The site on this Ricin B lectin domain-containing protein from Actinomycetes poses a mixed chemical problem. Aromatic rings lie among small polar side chains and glycine-rich loops, so a binder has to cover nonpolar surface while replacing the hydrogen bonds that nearby polar groups would otherwise make with water. The binder here is a 123-residue nanobody. All structures and binding outcomes described below are computed predictions, not measurements.

Target sequence: MVTATVGTGLASAPATAAAPSAETPSGFVAEPADVTAQSVQLRNRATHRCLEQSYGGATGHVFTAPCHGGTSQTWTWVGGGDFKSLRNLWSQECLDGTSATGRVYTLSCNNGGYQWWKMYANGQIGQYQSGHKLDSNWEGSVYLSPGNTGDYQKWF

Starting nanobody: QVQLQESGGGLVQAGSSLRLACAATGSSVSNLVMGWYRQAPGKQRGMVAIILIKGITFYADSVKGRFTISRDNAKNTVYLQMNSLKPEDTATYYCHAELFPPRGSPESPDIYWGQGTQVTVSS

Modelled complex:
Amino acid sequence: MVTATVGTGLASAPATAAAPSAETPSGFVAEPADVTAQSVQLRNRATHRCLEQSYGGATGHVFTAPCHGGTSQTWTWVGGGDFKSLRNLWSQECLDGTSATGRVYTLSCNNGGYQWWKMYANGQIGQYQSGHKLDSNWEGSVYLSPGNTGDYQKWF
Amino acid sequence: QVQLQESGGGLVQAGSSLRLACAATGSSVSNLVMGWYRQAPGKQRGMVAIILIKGITFYADSVKGRFTISRDNAKNTVYLQMNSLKPEDTATYYCHAELFPPRGSPESPDIYWGQGTQVTVSS
Repeated sequence: MVTATVGTGLASAPATAAAPSAETPSGFVAEPADVTAQSVQLRNRATHRCLEQSYGGATGHVFTAPCHGGTSQTWTWVGGGDFKSLRNLWSQECLDGTSATGRVYTLSCNNGGYQWWKMYANGQIGQYQSGHKLDSNWEGSVYLSPGNTGDYQKWF
Repeated sequence: QVQLQESGGGLVQAGSSLRLACAATGSSVSNLVMGWYRQAPGKQRGMVAIILIKGITFYADSVKGRFTISRDNAKNTVYLQMNSLKPEDTATYYCHAELFPPRGSPESPDIYWGQGTQVTVSS
């Protein structure tokens, strides 16, 4: 059975890595903004597909797919700087990429420049280490490319 | 096919508690990411609480400290304990499940929703 309605995204508030379990009185989970304040779905402006992670081999597999509002398509901007990590809610891994090959994948969060991203006003998402932009296509592939003017490198 | 059936909604006064239950069939809840979403009239459906397969939980800011999600594998059911209810918690609450494909399969999960249960909190 498939539900009749895919609900809304989690774009209302950011989130950070949550402590395990919500034993609630914890003041340390007191940044509930951490779960939703920076949590977003990232939709490609050209294809309208959402950035998603699934299982992979040595690294998490990253692709775009029809938006469904679930945890594998929910990414949290983590960090206080202009460039931030993008952590997948489902896996708790961070978006990573190798500009030399153009590969994009997830790995354990390491707070390094290959895992730091910035969304620019024009909608591009750039990697700190390379300056390259997160890109996608109708087949659902996700890769790093030098910046261009096309909407396939723009997200919302 | 996974099927989800919510129960436990109702009309309560502010400050009261309710416990929602979501019974699953077609898969063990231990193999599902489960959660609760809610939608008030005129609003988009939003996440309330999520429990991942390994038991890590996440909550929306507005409910953190008051709501607790839990899983009972023996009853194949996920619960949302809602304490200190406020009028702004009034909404239709939907159970949500995500069934991920086997490891090594790079595909999206199947997404399942219940039919919803109404929670109304009077002032």

Numbering is sequential along each chain and follows no antibody scheme. In the starting model, binder Y37 in the framework, I50 in CDR2 and E98 in CDR3 meet the target loop from G69 to T71. Binder L52, F58 and F100 cover the area around target L89, W90 and Q92, while later CDR3 residues reach target E52, Y55, H61 and H68. Each trial edits the incumbent, meaning the best nanobody so far.

## Trial 1: F100W

Relative to the incumbent, F100W is predicted to bind far worse. Binder F100, in CDR3, rests against target S72 and W90, whereas the tryptophan variant cannot be placed reliably on the target. The larger ring may not fit that space, and F100 stays.

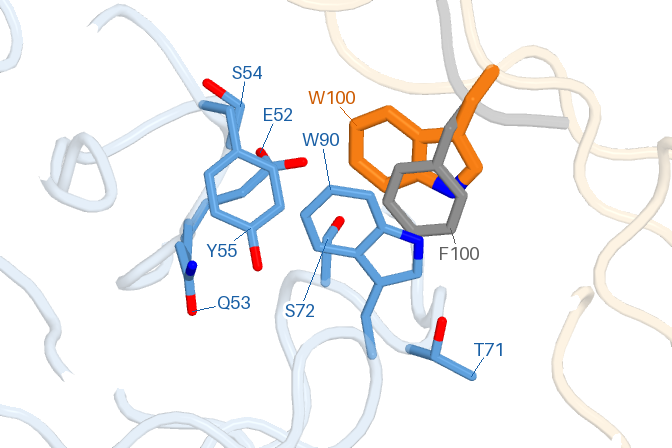
F100W is shown with the old side chain in gray, the new one in orange and target residues, including Y55, S72 and W90, in blue. These views use one predicted model apiece and draw its polar contacts as dashes; the text follows the consensus of the predictions, so the two can differ.

## Trial 2: P101A

With P101A, predicted binding holds about steady versus the incumbent. This CDR3 proline only grazes target Y55, and alanine makes no lasting contact. The pose shifts, but there seems to be little to lose here. The edit is not kept.

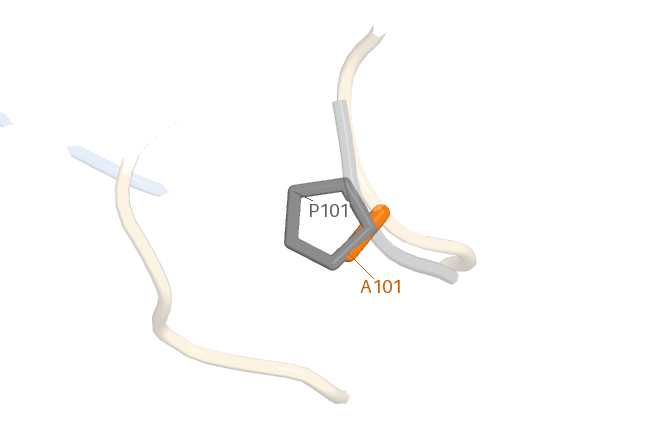
P101A is shown with no target residue near enough to be drawn.

## Trial 3: P102H+R103Q+S108D

What P102H+R103Q+S108D produces is far weaker predicted binding. In the incumbent's CDR3, P102 brushes target Y55, R103 lies against the same ring, and S108 hydrogen-bonds to target E52. The variant has no dependable pose and is dropped. Aspartate could repel target E52, although the effects of the three edits cannot be separated.

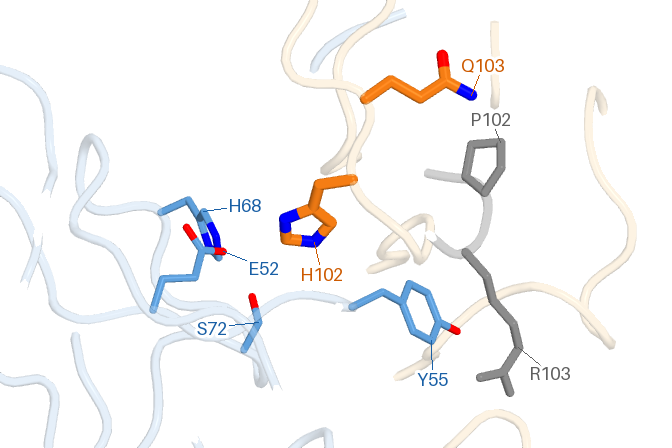
P102H and R103Q are laid onto the earlier design's pose beside target E52, Y55, H68 and S72.

## Trial 4: P101M+P109H+Y112L

P101M+P109H+Y112L greatly weakens modelled binding and leaves the pose uncertain. These CDR3 residues make little contact beforehand: P101 skims target Y55, P109 skims target E52, H68 and S72, and Y112 has no consistent partner. Such contacts do not explain the loss, though replacing two prolines may alter the loop's shape. The incumbent stands.

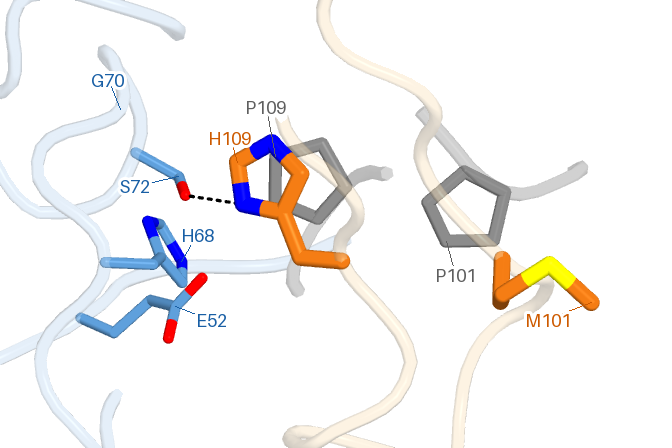
P109H and P101M are shown with target E52, H68, G70 and S72.

## Trial 5: S108V

Once S108V is introduced, the predicted interaction weakens. The serine's hydrogen bond to target E52 gives way to valine contact with target F63. As the pose shifts, binder E107 gains a hydrogen bond to target H61 and contact with target F63, while binder P106 loses its packing against target H61. The gains apparently fail to repay the losses, and S108 stays.

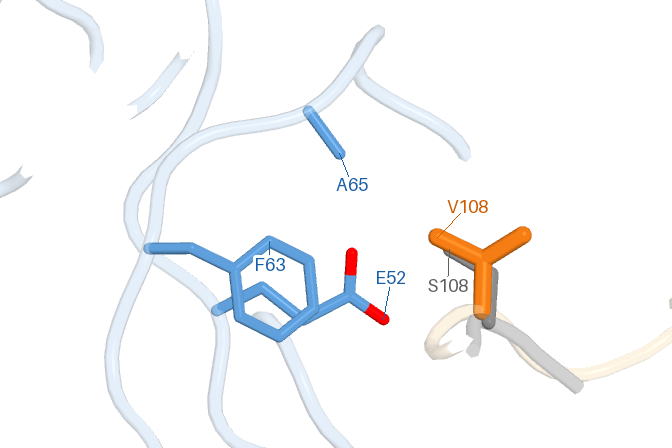
S108V is shown near target E52, F63 and A65, with the old binder laid onto the new pose.

## Trial 6: P109A

Relative to the incumbent, P109A is expected to bind worse. Light proline contacts with target E52, H68 and S72 are replaced, in a shifted pose, by a hydrogen bond from the alanine backbone to target E52. The proline's restraint on CDR3 may be worth more than that bond. The edit is discarded.

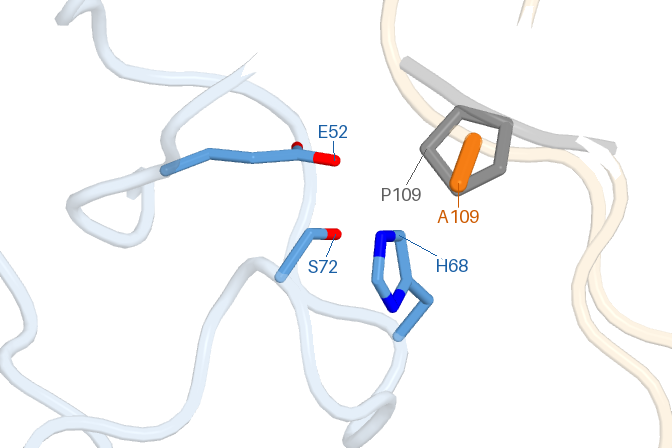
P109A is shown with target E52, H68 and S72.

## Trial 7: L52R

With L52R, computed binding deteriorates sharply versus the incumbent. The CDR2 leucine sits against target W90, whereas arginine hydrogen-bonds to that residue's backbone and the pose moves. Losing nonpolar contact and partly burying a charge could both be costly. L52 is retained.

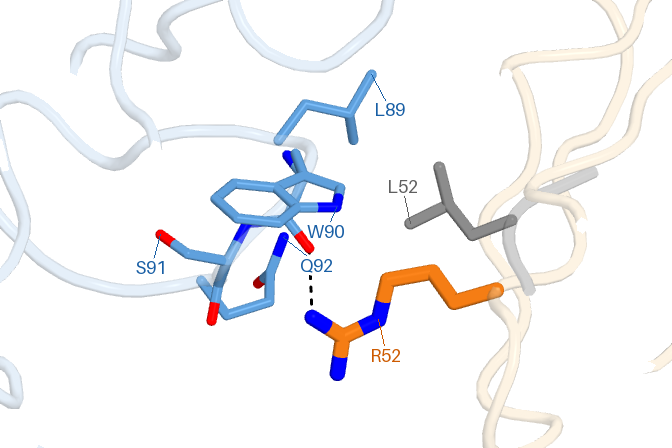
L52R is shown with target L89, W90, S91 and Q92.

## Trial 8: S108Y

What S108Y produces is much weaker predicted binding. A serine that hydrogen-bonds to target E52 becomes a bulky aromatic residue, and no trustworthy pose emerges. Tyrosine also carries a hydroxyl, so this result and S108V together suggest that the position needs small size as well as polarity. Serine remains.

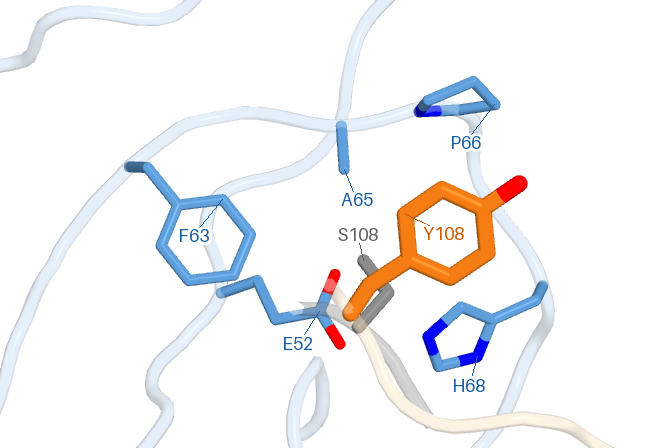
S108Y is shown among target residues including E52, F63 and H68.

## Trial 9: I56L+P102R+P106G

I56L+P102R+P106G strengthens predicted binding to the target. In CDR2, L56 reaches target Q92, where isoleucine had no stable contact. In CDR3, R102 gives up the proline's faint contact with target Y55, and G106 trades packing against target H61 for glancing contact with target S54, H61 and F63. The pose shifts, and binder framework residue M47 meets target L89.

New packing and a more flexible CDR3 may both help, but no edit can be credited alone. All three pass into the new incumbent.

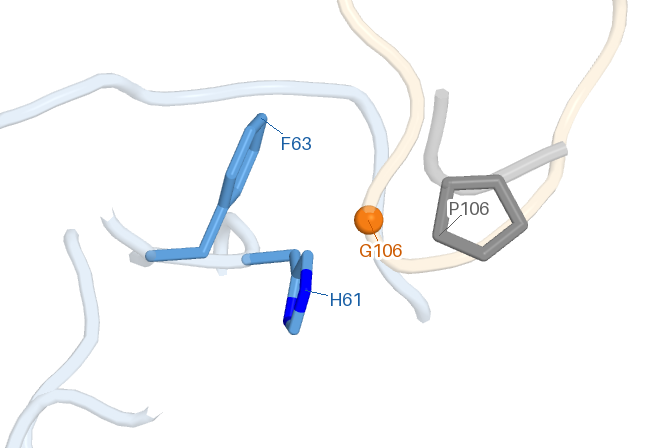
P106G is shown near target H61 and F63, with the old binder laid onto the new pose.

## Trial 10: I111Q

Once I111Q is introduced, the modelled interaction weakens. Both side chains at this CDR3 position lie against target H68. Binder P109 moves its packing from target H68 to target S72, and binder F100 gains contact with target Y55. These changes give no clear explanation, though nonpolar isoleucine may cover the histidine ring better. I111 stays.

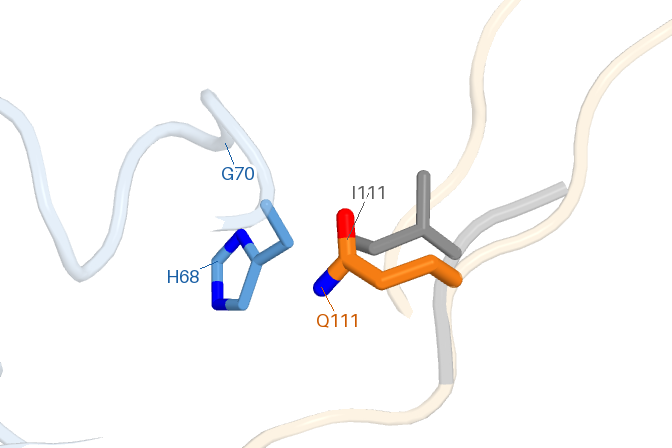
I111Q is shown with target H68 and G70.

## Trial 11: Y59W+F100R+I111S

Relative to the incumbent, Y59W+F100R+I111S is predicted to bind far worse. Binder Y59 in CDR2 has no persistent contact, but the other edits replace the ring against target S72 and W90 and the nonpolar chain against target H68. Either loss could contribute. The variant cannot be positioned with confidence and is set aside.

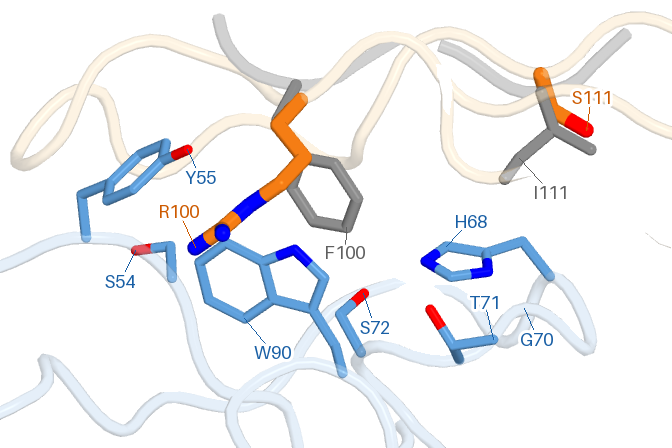
F100R and I111S are laid onto the earlier design's pose near target residues including H68, S72 and W90.

## Trial 12: F58Y

With F58Y, predicted binding is about the same as the incumbent's. The CDR2 ring keeps its contact with target L89 but loses target Q92, while a shift in pose lets the backbone of binder G106 hydrogen-bond to target S54. The changes may roughly cancel, and the edit is not carried forward.

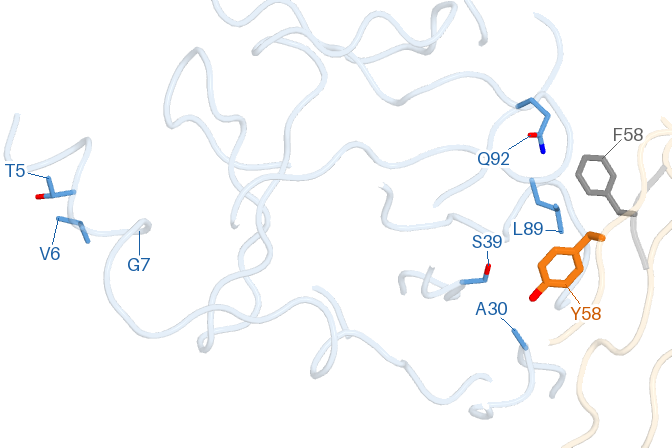
F58Y is shown with target L89, Q92 and their neighbors.

## Trial 13: F58V+E98K+S105R

What F58V+E98K+S105R produces is far weaker computed binding, with no reliable pose. In the incumbent, F58 covers target L89 and Q92, and S105 has no lasting partner. Binder E98 lies against target G70 and T71 and hydrogen-bonds to the latter's backbone and side chain. Lysine cannot accept hydrogen bonds as glutamate does, which is a plausible cause, but the other edits may contribute. None is kept.

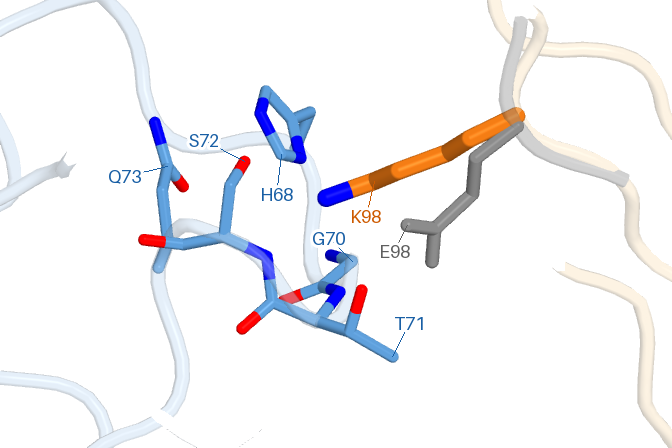
E98K is laid onto the earlier design's pose beside target residues including G70, T71 and S72.

## Trial 14: F100H

F100H strengthens modelled binding to the target. Phenylalanine offers only packing, against target S72 and W90, whereas histidine both rests against target W90 and hydrogen-bonds to it. The pose shifts, adding hydrogen bonds from binder S105 to the backbone of target Y55 and from the backbone of binder G106 to target S54. A compact polar ring seems to suit a space where tryptophan may be too large. H100 joins the incumbent.

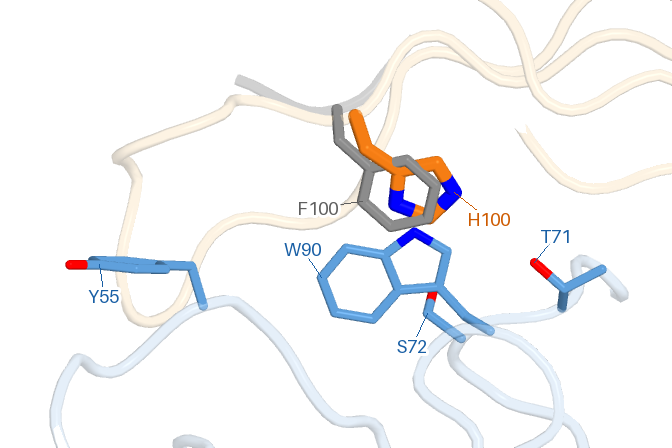
F100H is shown with target Y55, T71, S72 and W90.

## Trial 15: I50L+E98H+R102H

Once I50L+E98H+R102H is introduced, the predicted interaction weakens greatly and the pose becomes uncertain. Binder I50 and E98 both engage target T71 in the incumbent, while binder R102 now brushes target Y55. Disruption around the threonine is a likely cause, though it cannot be assigned to one edit. The incumbent is unchanged.

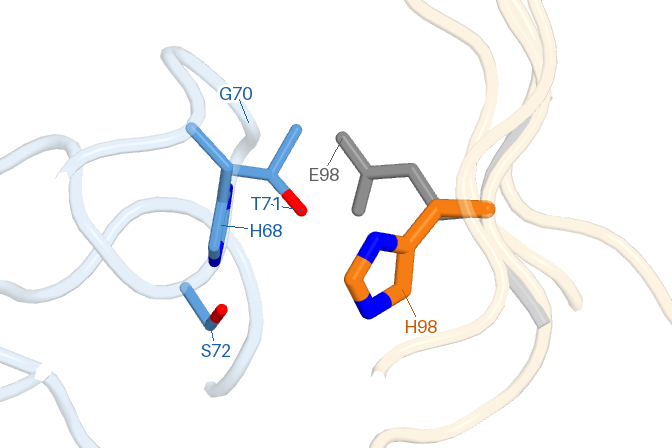
E98H is laid onto the earlier design's pose beside target H68, G70, T71 and S72.

## Trial 16: S105I

Relative to the incumbent, S105I is expected to bind better. The CDR3 serine's hydrogen bond to the backbone of target Y55 is lost, but isoleucine nestles against target Y55, G56 and H61. The backbone of binder G104 also gains a hydrogen bond to target S54. Covering this partly aromatic patch, together with the new bond, appears to outweigh the loss. The edit is kept.

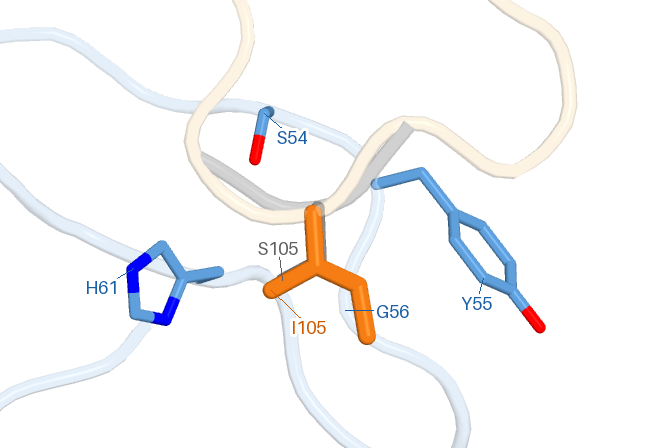
S105I is shown with target S54, Y55, G56 and H61.

## Trial 17: E98S

With E98S, predicted binding deteriorates severely versus the incumbent. The glutamate's packing against target G70 and T71 and its hydrogen bonds to that threonine dwindle to a faint contact with target T71. Serine is presumably too short to substitute. This edit isolates the importance of binder E98, which is retained.

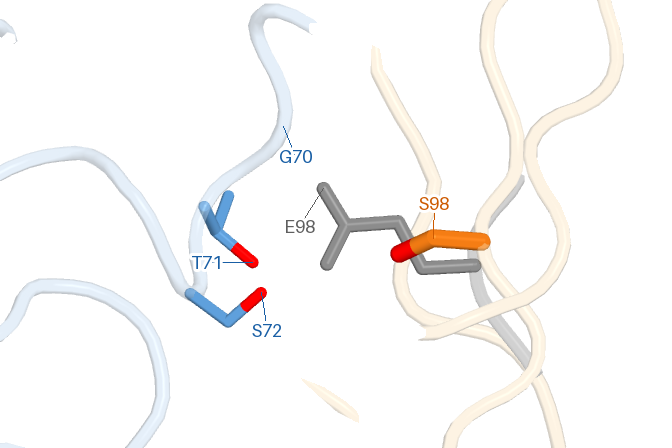
E98S is shown with target G70, T71 and S72.

## The resulting design and its interface

The best design is the incumbent from trial 16, carrying I56L+F100H+P102R+S105I+P106G. It is predicted to bind far better than the starting nanobody, and its interface is modelled with confidence.

Final nanobody: QVQLQESGGGLVQAGSSLRLACAATGSSVSNLVMGWYRQAPGKQRGMVAIILIKGLTFYADSVKGRFTISRDNAKNTVYLQMNSLKPEDTATYYCHAELHPRRGIGESPDIYWGQGTQVTVSS

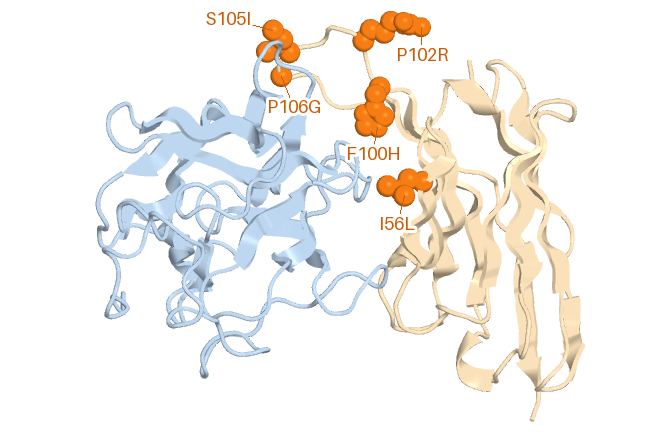
The whole final complex is shown with the target in pale blue, the binder in pale orange and the side chains that differ from the start as orange spheres.

The predictions favor a binder that holds the target's G69 to T71 loop with glutamate at position 98, supported by binder Y37 and I50. At position 100 they favor a compact ring that can hydrogen-bond to target W90, with histidine the best residue tried. Nonpolar side chains suit the surrounding patches: binder M47, L56 and F58 across target L89 and Q92, binder I105 against target Y55, G56 and H61, and binder I111 against target H68.

Elsewhere in CDR3, the favored design keeps a small serine at 108 for target E52, proline at 109 beside target H68, and glycines at 104 and 106 whose backbones bond to target S54. Its model also has binder R103 against target Y55, binder R38 and S62 engaging target D34 by a salt bridge and a hydrogen bond, and binder D61 meeting target T36 and A37, although no trial tests these four residues individually.

The predictions argue against shortening binder E98, placing tryptophan at 100 or a larger residue at 108, removing proline 109, and introducing arginine at 52 or glutamine at 111. A new hydrogen bond alone does not assure better predicted binding, and it appears most useful when the packing around it is preserved.